# Tuning a minibinder against a GFA family protein

The target was a GFA family protein from Alphaproteobacteria.

Target sequence: MRTRRVSVIFGGEEMEIHEGGCLCGQVRFRTAGQPLRVTICHCRFCQKATGSAYMVEPIFNAGDLAITAGAPKTFDRVSEGSGQAVHVHFCARCGTKLWLSFDRFADVVGVYAGVFDDPCWFEISPATARHIFVDAAREDSVLPPGFPVYRQHAVTNDGAPCEATVHDGFHLVGRGGR

Starting binder: MTVIMNLKELLRWMLEDIANTIEEEAENRGGELSPEEVREVARRVLRGFLKSPNHRRALRASLEEEERRRQ

In silico complex, binder last:
């Protein structure tokens, strides 16, 4: 498993590039720079969209993501939380989900972390990441200490911040002690 | 790995992104885009590119480099 990291210099300015794509290789993309943040979303939409327990979603400025080969297809879903459309970009040949775009947040995209060629190139830490929609998480989920945790959205529909919980130790979402 | 690129290559990246995004939009709409739709996609991609601090810094640096070469 070969990790590939590319730095590009334009007039003395360095820009870090990370590449990814779908399982069959038809759709390729690149991102510029570090993610703005990483959202770890336990909501039912993200569970279904990933076929997994949660989505690890590095967020980028929309202009920092570029398609470099092929053309993904888009599946549109109205978000139950905001009432706004969320667009799932995926490879029509192999079904791999690549990134999300949002009518409510048109300036950003959320990449499915696992589609990067090096899925660990960005940091997941209390300073960079947060867990959201933990009310919908699997009961057997264990949340790490130090991370901001939100029962639902991190912001209200009007954009105001919600209150986060930060656990001192590993926290079983579970039943009972919830 | 480090690659040095000039203004022409940065502009090629932007145009490539526009072209590929137009193709994605055409696929999603089941056909060719109208000229107005093509212009809308191009404006949106360009605006996103120029809103990116990463690309703004790259563009500014590339333009300054080209200006120095012409002196």
């Amino acid at each position: 498993m070969r990790t590939r990291r590319v730095s590009v210099i334009f007039g003395g300015e360095e820009m870090e590039i990370h590449e990814g794509g779908c399982l069959c290789g038809q759709v390729r993309f690149r991102t510029a720079g570090q993610p703005l943040r990483v959202t770890i979303c336990h909501c039912r939409f993200c569970q279904k969209a990933t076929g997994s327990a949660y989505m690890v979603e590095p967020i980028f400025n929309a202009g920092d993501l570029a398609i470099t080969a092929g053309a993904p297809k888009t599946f549109d879903r109205v978000s139950e939380g905001s009432g706004q459309a969320v667009h799932v970009h995926f490879c029509a040949r192999c079904g791999t989900k690549l990134w999300l775009s949002f009518d409510r947040f048109a300036d950003v995209v959320g990449v499915y972390a696992g589609v990067f060629d090096d899925p660990c190139w960005f940091e997941i830490s209390p300073a960079t990441a947060r867990h959201i929609f933990v009310d919908a998480a699997r009961e057997d989920s264990v949340l790490p200490p130090g991370f901001p945790v939100y029962r639902q959205h991190a912001v209200t529909n009007d954009g105001a911040p919600c209150e986060a919980t930060v656990h001192d130790g590993f926290h079983l979402v579970g039943r009972g002690g919830r | 790995m480090t690659v040095i690129m000039n203004l022409k290559e940065l502009l090629r990246w932007m145009l490539e992104d526009i072209a590929n995004t137009i193709e994605e939009e055409a696929e999603n709409r089941g056909g060719e885009l109208s000229p107005e739709e093509v212009r809308e996609v191009a404006r949106r991609v360009l605006r996103g590119f120029l809103k990116s601090p990463n690309h703004r810094r790259a563009l500014r640096a590339s333009l300054e480099e080209e200006e120095r070469r012409r002196q």

All structures and binding outcomes here were computed, not measured.

## The binder's helices and opening strand

Step 1 was E24Y/N28Q/S62L, which was predicted to perform worse against the target than the incumbent, here the starting design. On binder helix 1, Y24 still lay against target I67 and P72 but lacked glutamate's hydrogen bonds to target T74 and H89. Binder Q28 also left target T74, bonding to the P72 backbone instead. Better packing of binder L62 against target F10 and G11 apparently could not compensate.

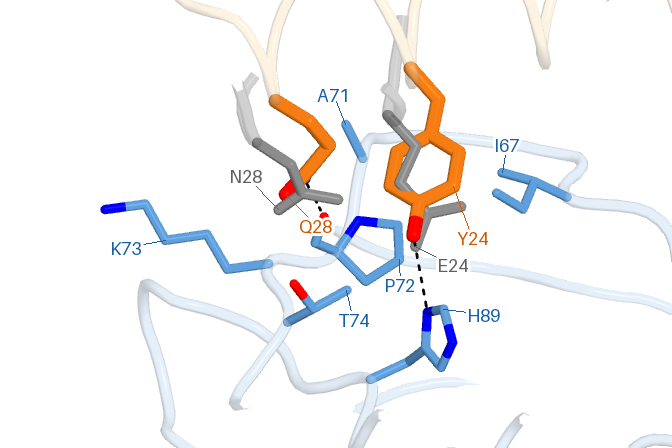
E24Y and N28Q near target I67, P72, T74 and H89, with old side chains gray, new ones orange and target residues blue. Dashes in these pictures mark polar contacts in a single prediction; the discussion ignores those that don't recur across predictions.

Step 2, E24N/S62D/E65F, was classed as strongly affinity-reducing in the prediction. No reliable pose emerged, so only the old contacts offered clues. Binder N24 may have been too short to reach target T74 and H89, while binder D62 would have put a charge beside the target's hydrophobic F10.

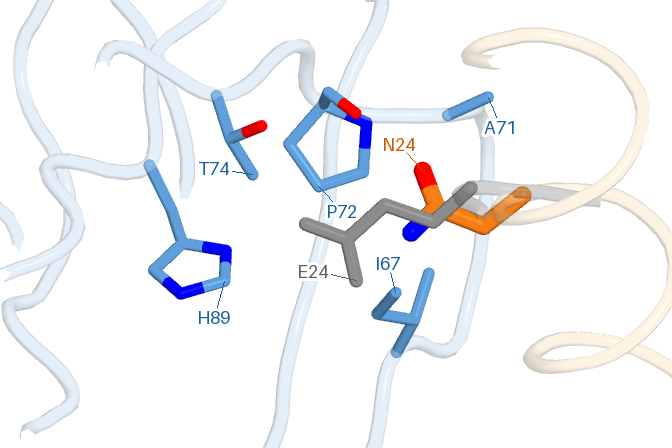
E24N with target I67, A71, P72, T74 and H89.

In step 3, D17Q/G48N made the modelled interaction stronger than the incumbent's. On binder helix 1, Q17 stayed against target A66 and added hydrogen bonds to the backbone of target G63 and L65. Glutamine is longer than aspartate and can donate to backbone carbonyls. On binder helix 2, N48 rested on target A62, where glycine had offered no side chain. Either gain might have outweighed the losses, which included binder K51's salt bridge to target D107. Both changes were kept.

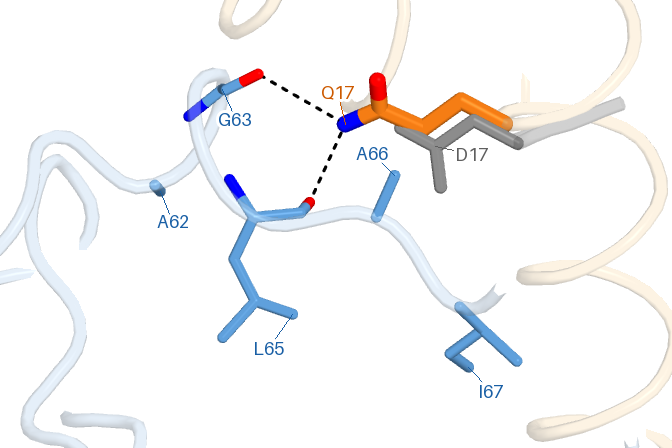
D17Q with target G63, L65, A66 and I67.

In step 4, V3I/E9D/E27V gave a better predicted binder than the incumbent and replaced it. Binder I3 preserved the backbone pairing with target S7 and I9, as suits a strand-favoring residue, and its neighbor I4 now packed against target I9. Binder D9 and V27 only grazed the target, like the glutamates before them. These small differences did not clearly explain the gain.

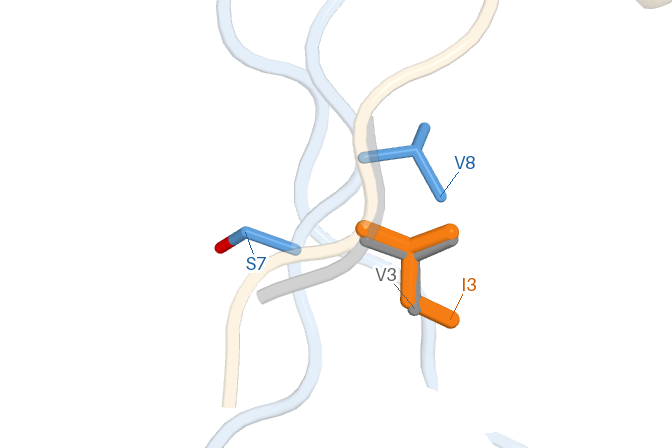
V3I beside target S7 and V8.

After step 5, L10F/T21Q/E24V, predicted affinity was about unchanged, and the incumbent stayed. The binder's new phenylalanine met target F10 as leucine had, and binder Q21 brushed target I67. Binder V24 gave up the hydrogen bond to target H89 while adding target A71 to its packing partners. Nonpolar gains and polar losses may have roughly cancelled.

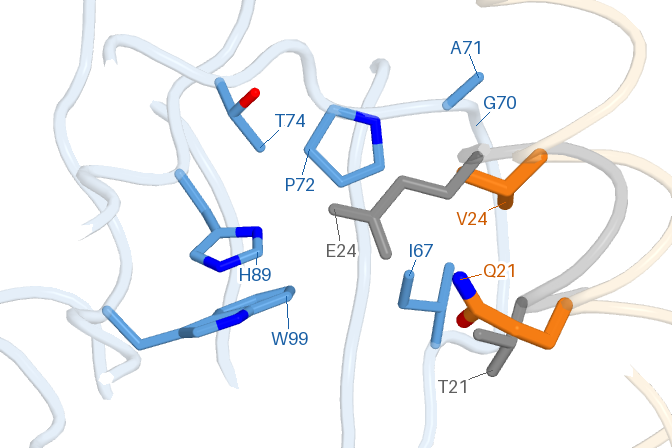
E24V and T21Q with target I67, A71, P72 and H89.

## Around target M15, D64 and P72

Step 6, H55N/R57D, was predicted to perform far worse than the incumbent and yielded no trustworthy pose. On binder helix 3, H55 had leaned on target M15, and R57 had formed a salt bridge with target E13. Aspartate would have turned that attraction into repulsion, and asparagine offered methionine less surface, though neither effect was tested alone.

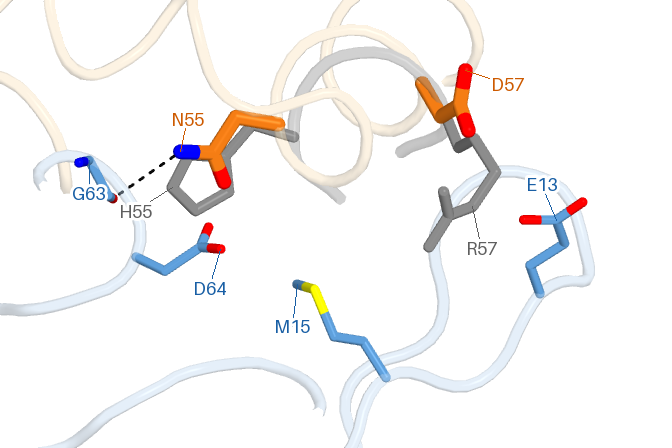
H55N and R57D with target E13, M15, G63 and D64.

Step 7, I4W/N54A, came out as sharply reducing computed affinity, and the binder's placement was again uncertain. Binder N54 had touched target M15 and hydrogen-bonded to target D64, a bond alanine's side chain cannot make. Tryptophan may also have been too bulky where binder I4 had met target I9.

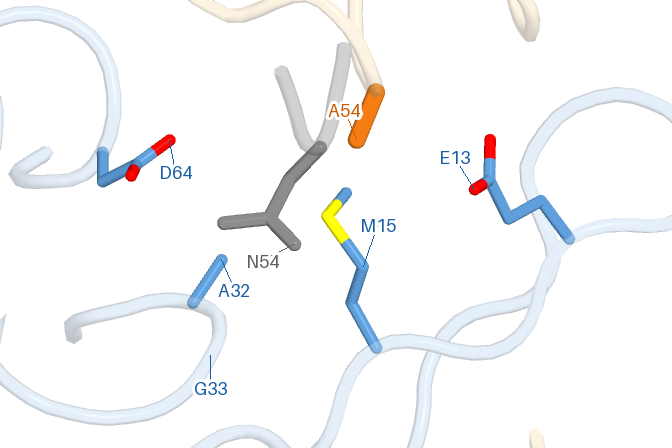
N54A with target E13, M15, G33 and D64.

In step 8, N28E/A58V made the predicted interaction far weaker than the incumbent's. Binder E28 still bonded to target T74 but sat near the like charge of target D76. Binder V58 contacted target E13, whereas alanine had rested on target F10. The pose shifted, with the binder's opening strand now pairing with target M15 and I17. Repulsion, crowding at the former alanine, or both could have displaced it.

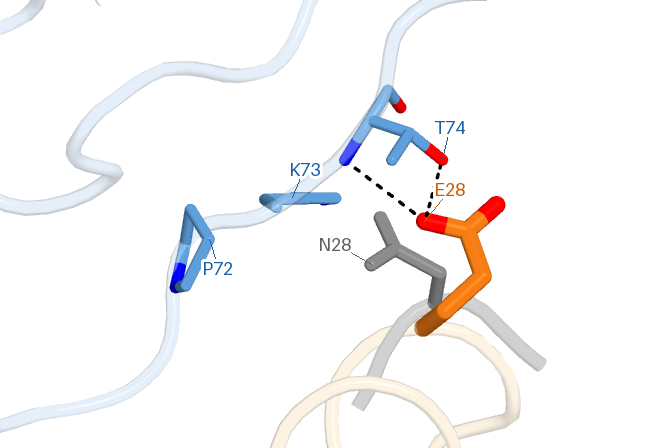
N28E with target P72, K73 and T74.

In step 9, T21Q/E24V/H55M produced a better modelled binder than the incumbent, and all three changes were carried forward. Binder V24 lost the bond to target H89 but covered target A71 and P72, and binder V27 joined it on A71. Binder Q21 only skimmed target I67, while M55 replaced histidine against target M15 with a flexible, nonpolar side chain.

Step 5 had made the same changes at binder positions 21 and 24 with no predicted gain. That suggested H55M helped, although L10F could instead have masked a benefit in the earlier step.

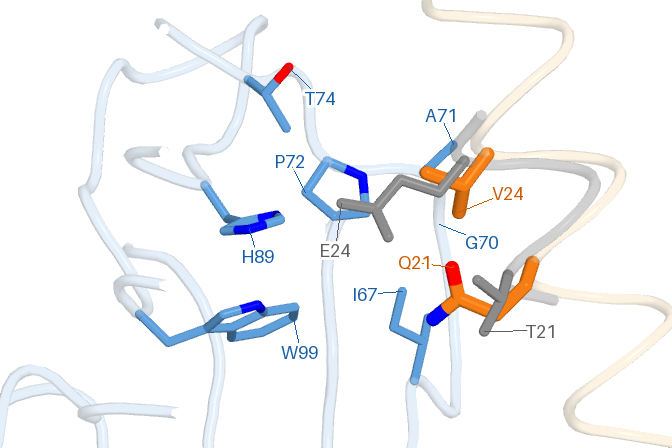
E24V and T21Q with target I67, A71, P72 and H89.

## The target's F10 strand and the D64 patch

After step 10, M5D/K51N, expected affinity was greatly reduced. Binder M5, just past the opening strand, had covered target V8 and F10 and bonded to the I9 backbone, while binder K51 had paired with target D107. Neither replacement held a steady contact, and binder M1 lost its strand pairing too. Aspartate was probably a poor match for that hydrophobic patch, and the lost salt bridge may have added to the cost.

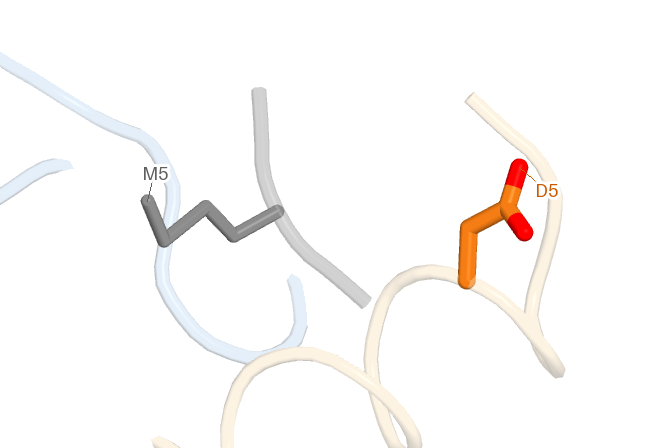
M5D, with the old binder laid onto the new pose and no target residue close enough to draw.

Step 11, F49Y/S52F/E65D, fared far worse than the incumbent in the prediction, with no dependable pose. Binder S52, in the loop before helix 3, had nestled against target G63 and hydrogen-bonded to D64. Phenylalanine would have removed that bond and needed much more room. Binder F49 had brushed target G63 and binder E65 had met target G11, so those changes could also have mattered.

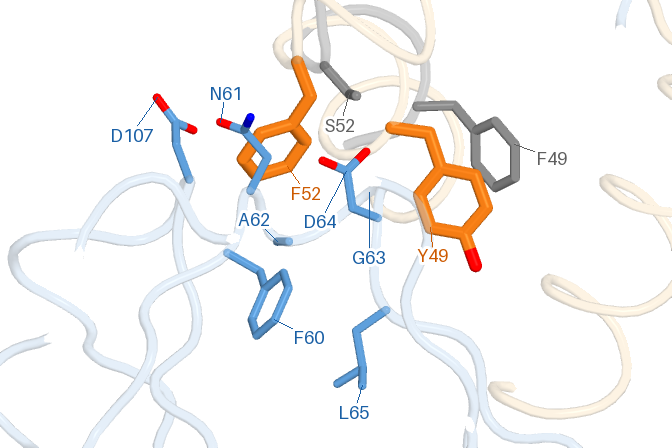
S52F and F49Y laid onto the earlier design's pose, near target N61, A62, G63 and D64.

Step 12, N54H/E65H, was predicted to be affinity-reducing. Binder H54 kept its packing against target M15 and D64 and reached G33, but the hydrogen bond to D64 disappeared. Binder H65 still touched target G11, while binder A61 came off target E13. As in step 7, losing asparagine's hydrogen bond was a plausible cause.

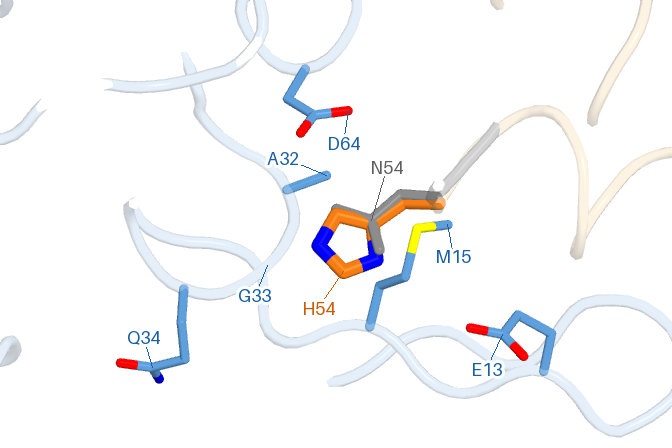
N54H with target M15, G33 and D64.

In step 13, I3Q/N6W/L10I left the computed interaction far weaker than the incumbent's. Binder Q3 lost the backbone pairing with target S7 and I9 that both valine and isoleucine had supported, perhaps because glutamine favors strands less. Binder W6 found no lasting partner, and I10 hardly reached target F10, where leucine had packed.

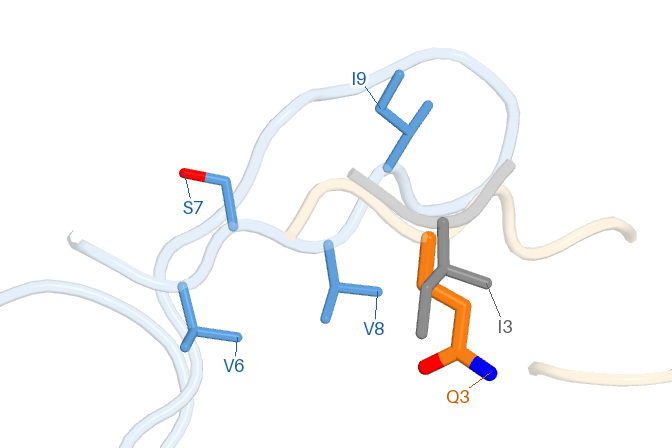
I3Q beside target V6, S7, V8 and I9.

In step 14, M1E/D9F/N54P gave a far poorer predicted binder than the incumbent. Binder E1 paired with target I17 instead of R5 and S7, and binder F9 merely grazed target R30. Binder P54, with no hydrogen bond donor, lost target D64. Binder L10 and W13 also left target F10, so the rearrangement was too broad to assign to one change.

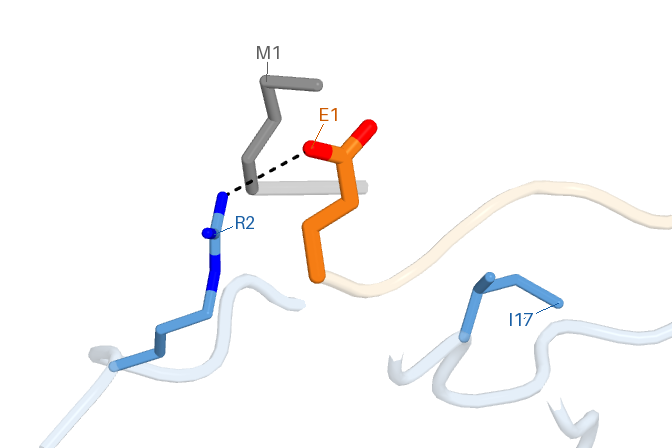
M1E with target R2 and I17, the old binder laid onto the new pose.

## Along target A62 to T74

After step 15, Q17S/N28A/N48R, modelled affinity was reduced. Binder S17 lost glutamine's packing against target A66 and its bond to the I67 backbone. Binder A28 lost asparagine's bonds to the backbone of target P72 and T74. Since binder R48 still rested on target A62, the shortened side chains on helix 1 seemed the likelier cause.

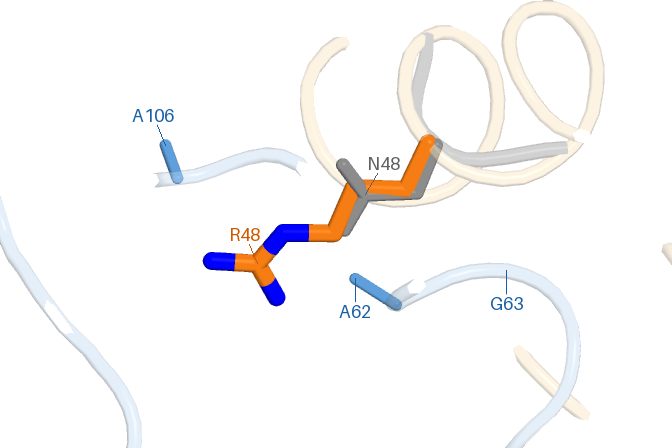
N48R with target A62, G63 and A106.

Step 16, V24S/N48Q/M55F, was expected to perform worse against the target than the incumbent. Binder S24 swapped packing on target P72 for a hydrogen bond to its backbone, and binder Q48 stayed on target A62. Binder F55 lost target M15, suggesting that a rigid phenyl ring fitted less well there than methionine or the smaller histidine.

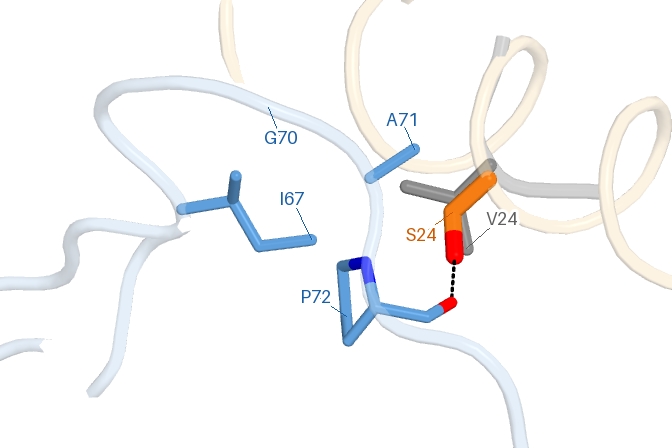
V24S with target I67, G70, A71 and P72.

Step 17, V24L/N28Q, was classed by prediction as strongly affinity-reducing. Binder L24 kept target A71 but lost P72, and binder Q28 held the target P72 backbone but lost K73 and T74. Further away, binder Q17's bond to target I67 went too. Each side chain had grown by only one carbon, possibly enough to unseat helix 1.

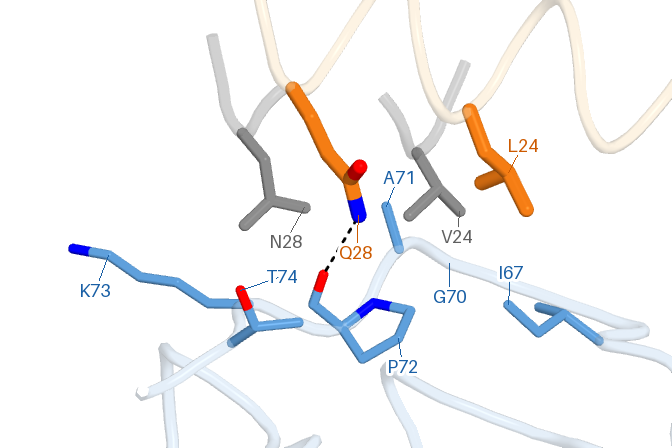
V24L and N28Q with target A71, P72, K73 and T74.

## The whole interface

The best design came from step 9 and was predicted to bind far better than the start. It carried V3I/E9D/D17Q/T21Q/E24V/E27V/G48N/H55M.

Final binder: MTIIMNLKDLLRWMLEQIANQIEVEAVNRGGELSPEEVREVARRVLRNFLKSPNMRRALRASLEEEERRRQ

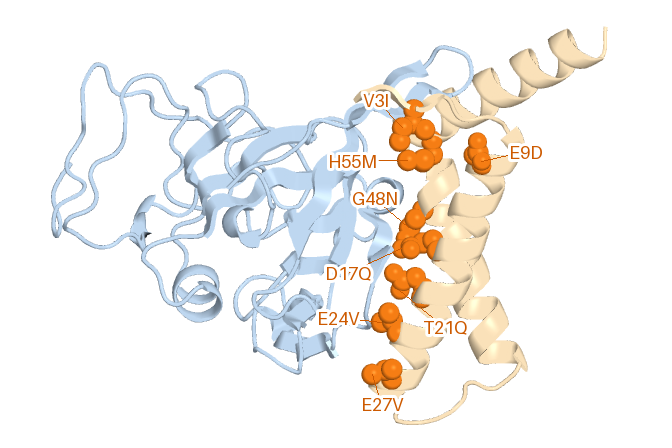
The final complex, with the target pale blue, the binder pale orange and side chains that differ from the start as orange spheres.

Because every step combined changes, preferences at single positions remained inferences. The predictions favored a binder whose first five residues paired with the backbone of target R5, S7 and I9, with a beta-branched side chain at position 3. They also favored nonpolar cover for target F10, supplied by binder M5, L10, W13 and the small A58.

On binder helix 1, they favored amides that reached the target backbone: Q17 and N20 at target I67, and N28 at target P72 and T74. Between them, compact valines at binder positions 24 and 27 suited the target's A71 loop. Elsewhere, binder N48 lay on target A62, the small polar binder residues S52 and N54 bonded to target D64, and flexible binder M55 met target M15. Binder K51 and R57 supplied positive charges for target D107 and E13.

Every variant that replaced binder N28 or N54 was predicted to bind worse. The predictions also argued against acidic residues at binder positions 5, 28 and 57, phenylalanine at 52 or 55, and combinations that pulled the opening strand out of its pairing.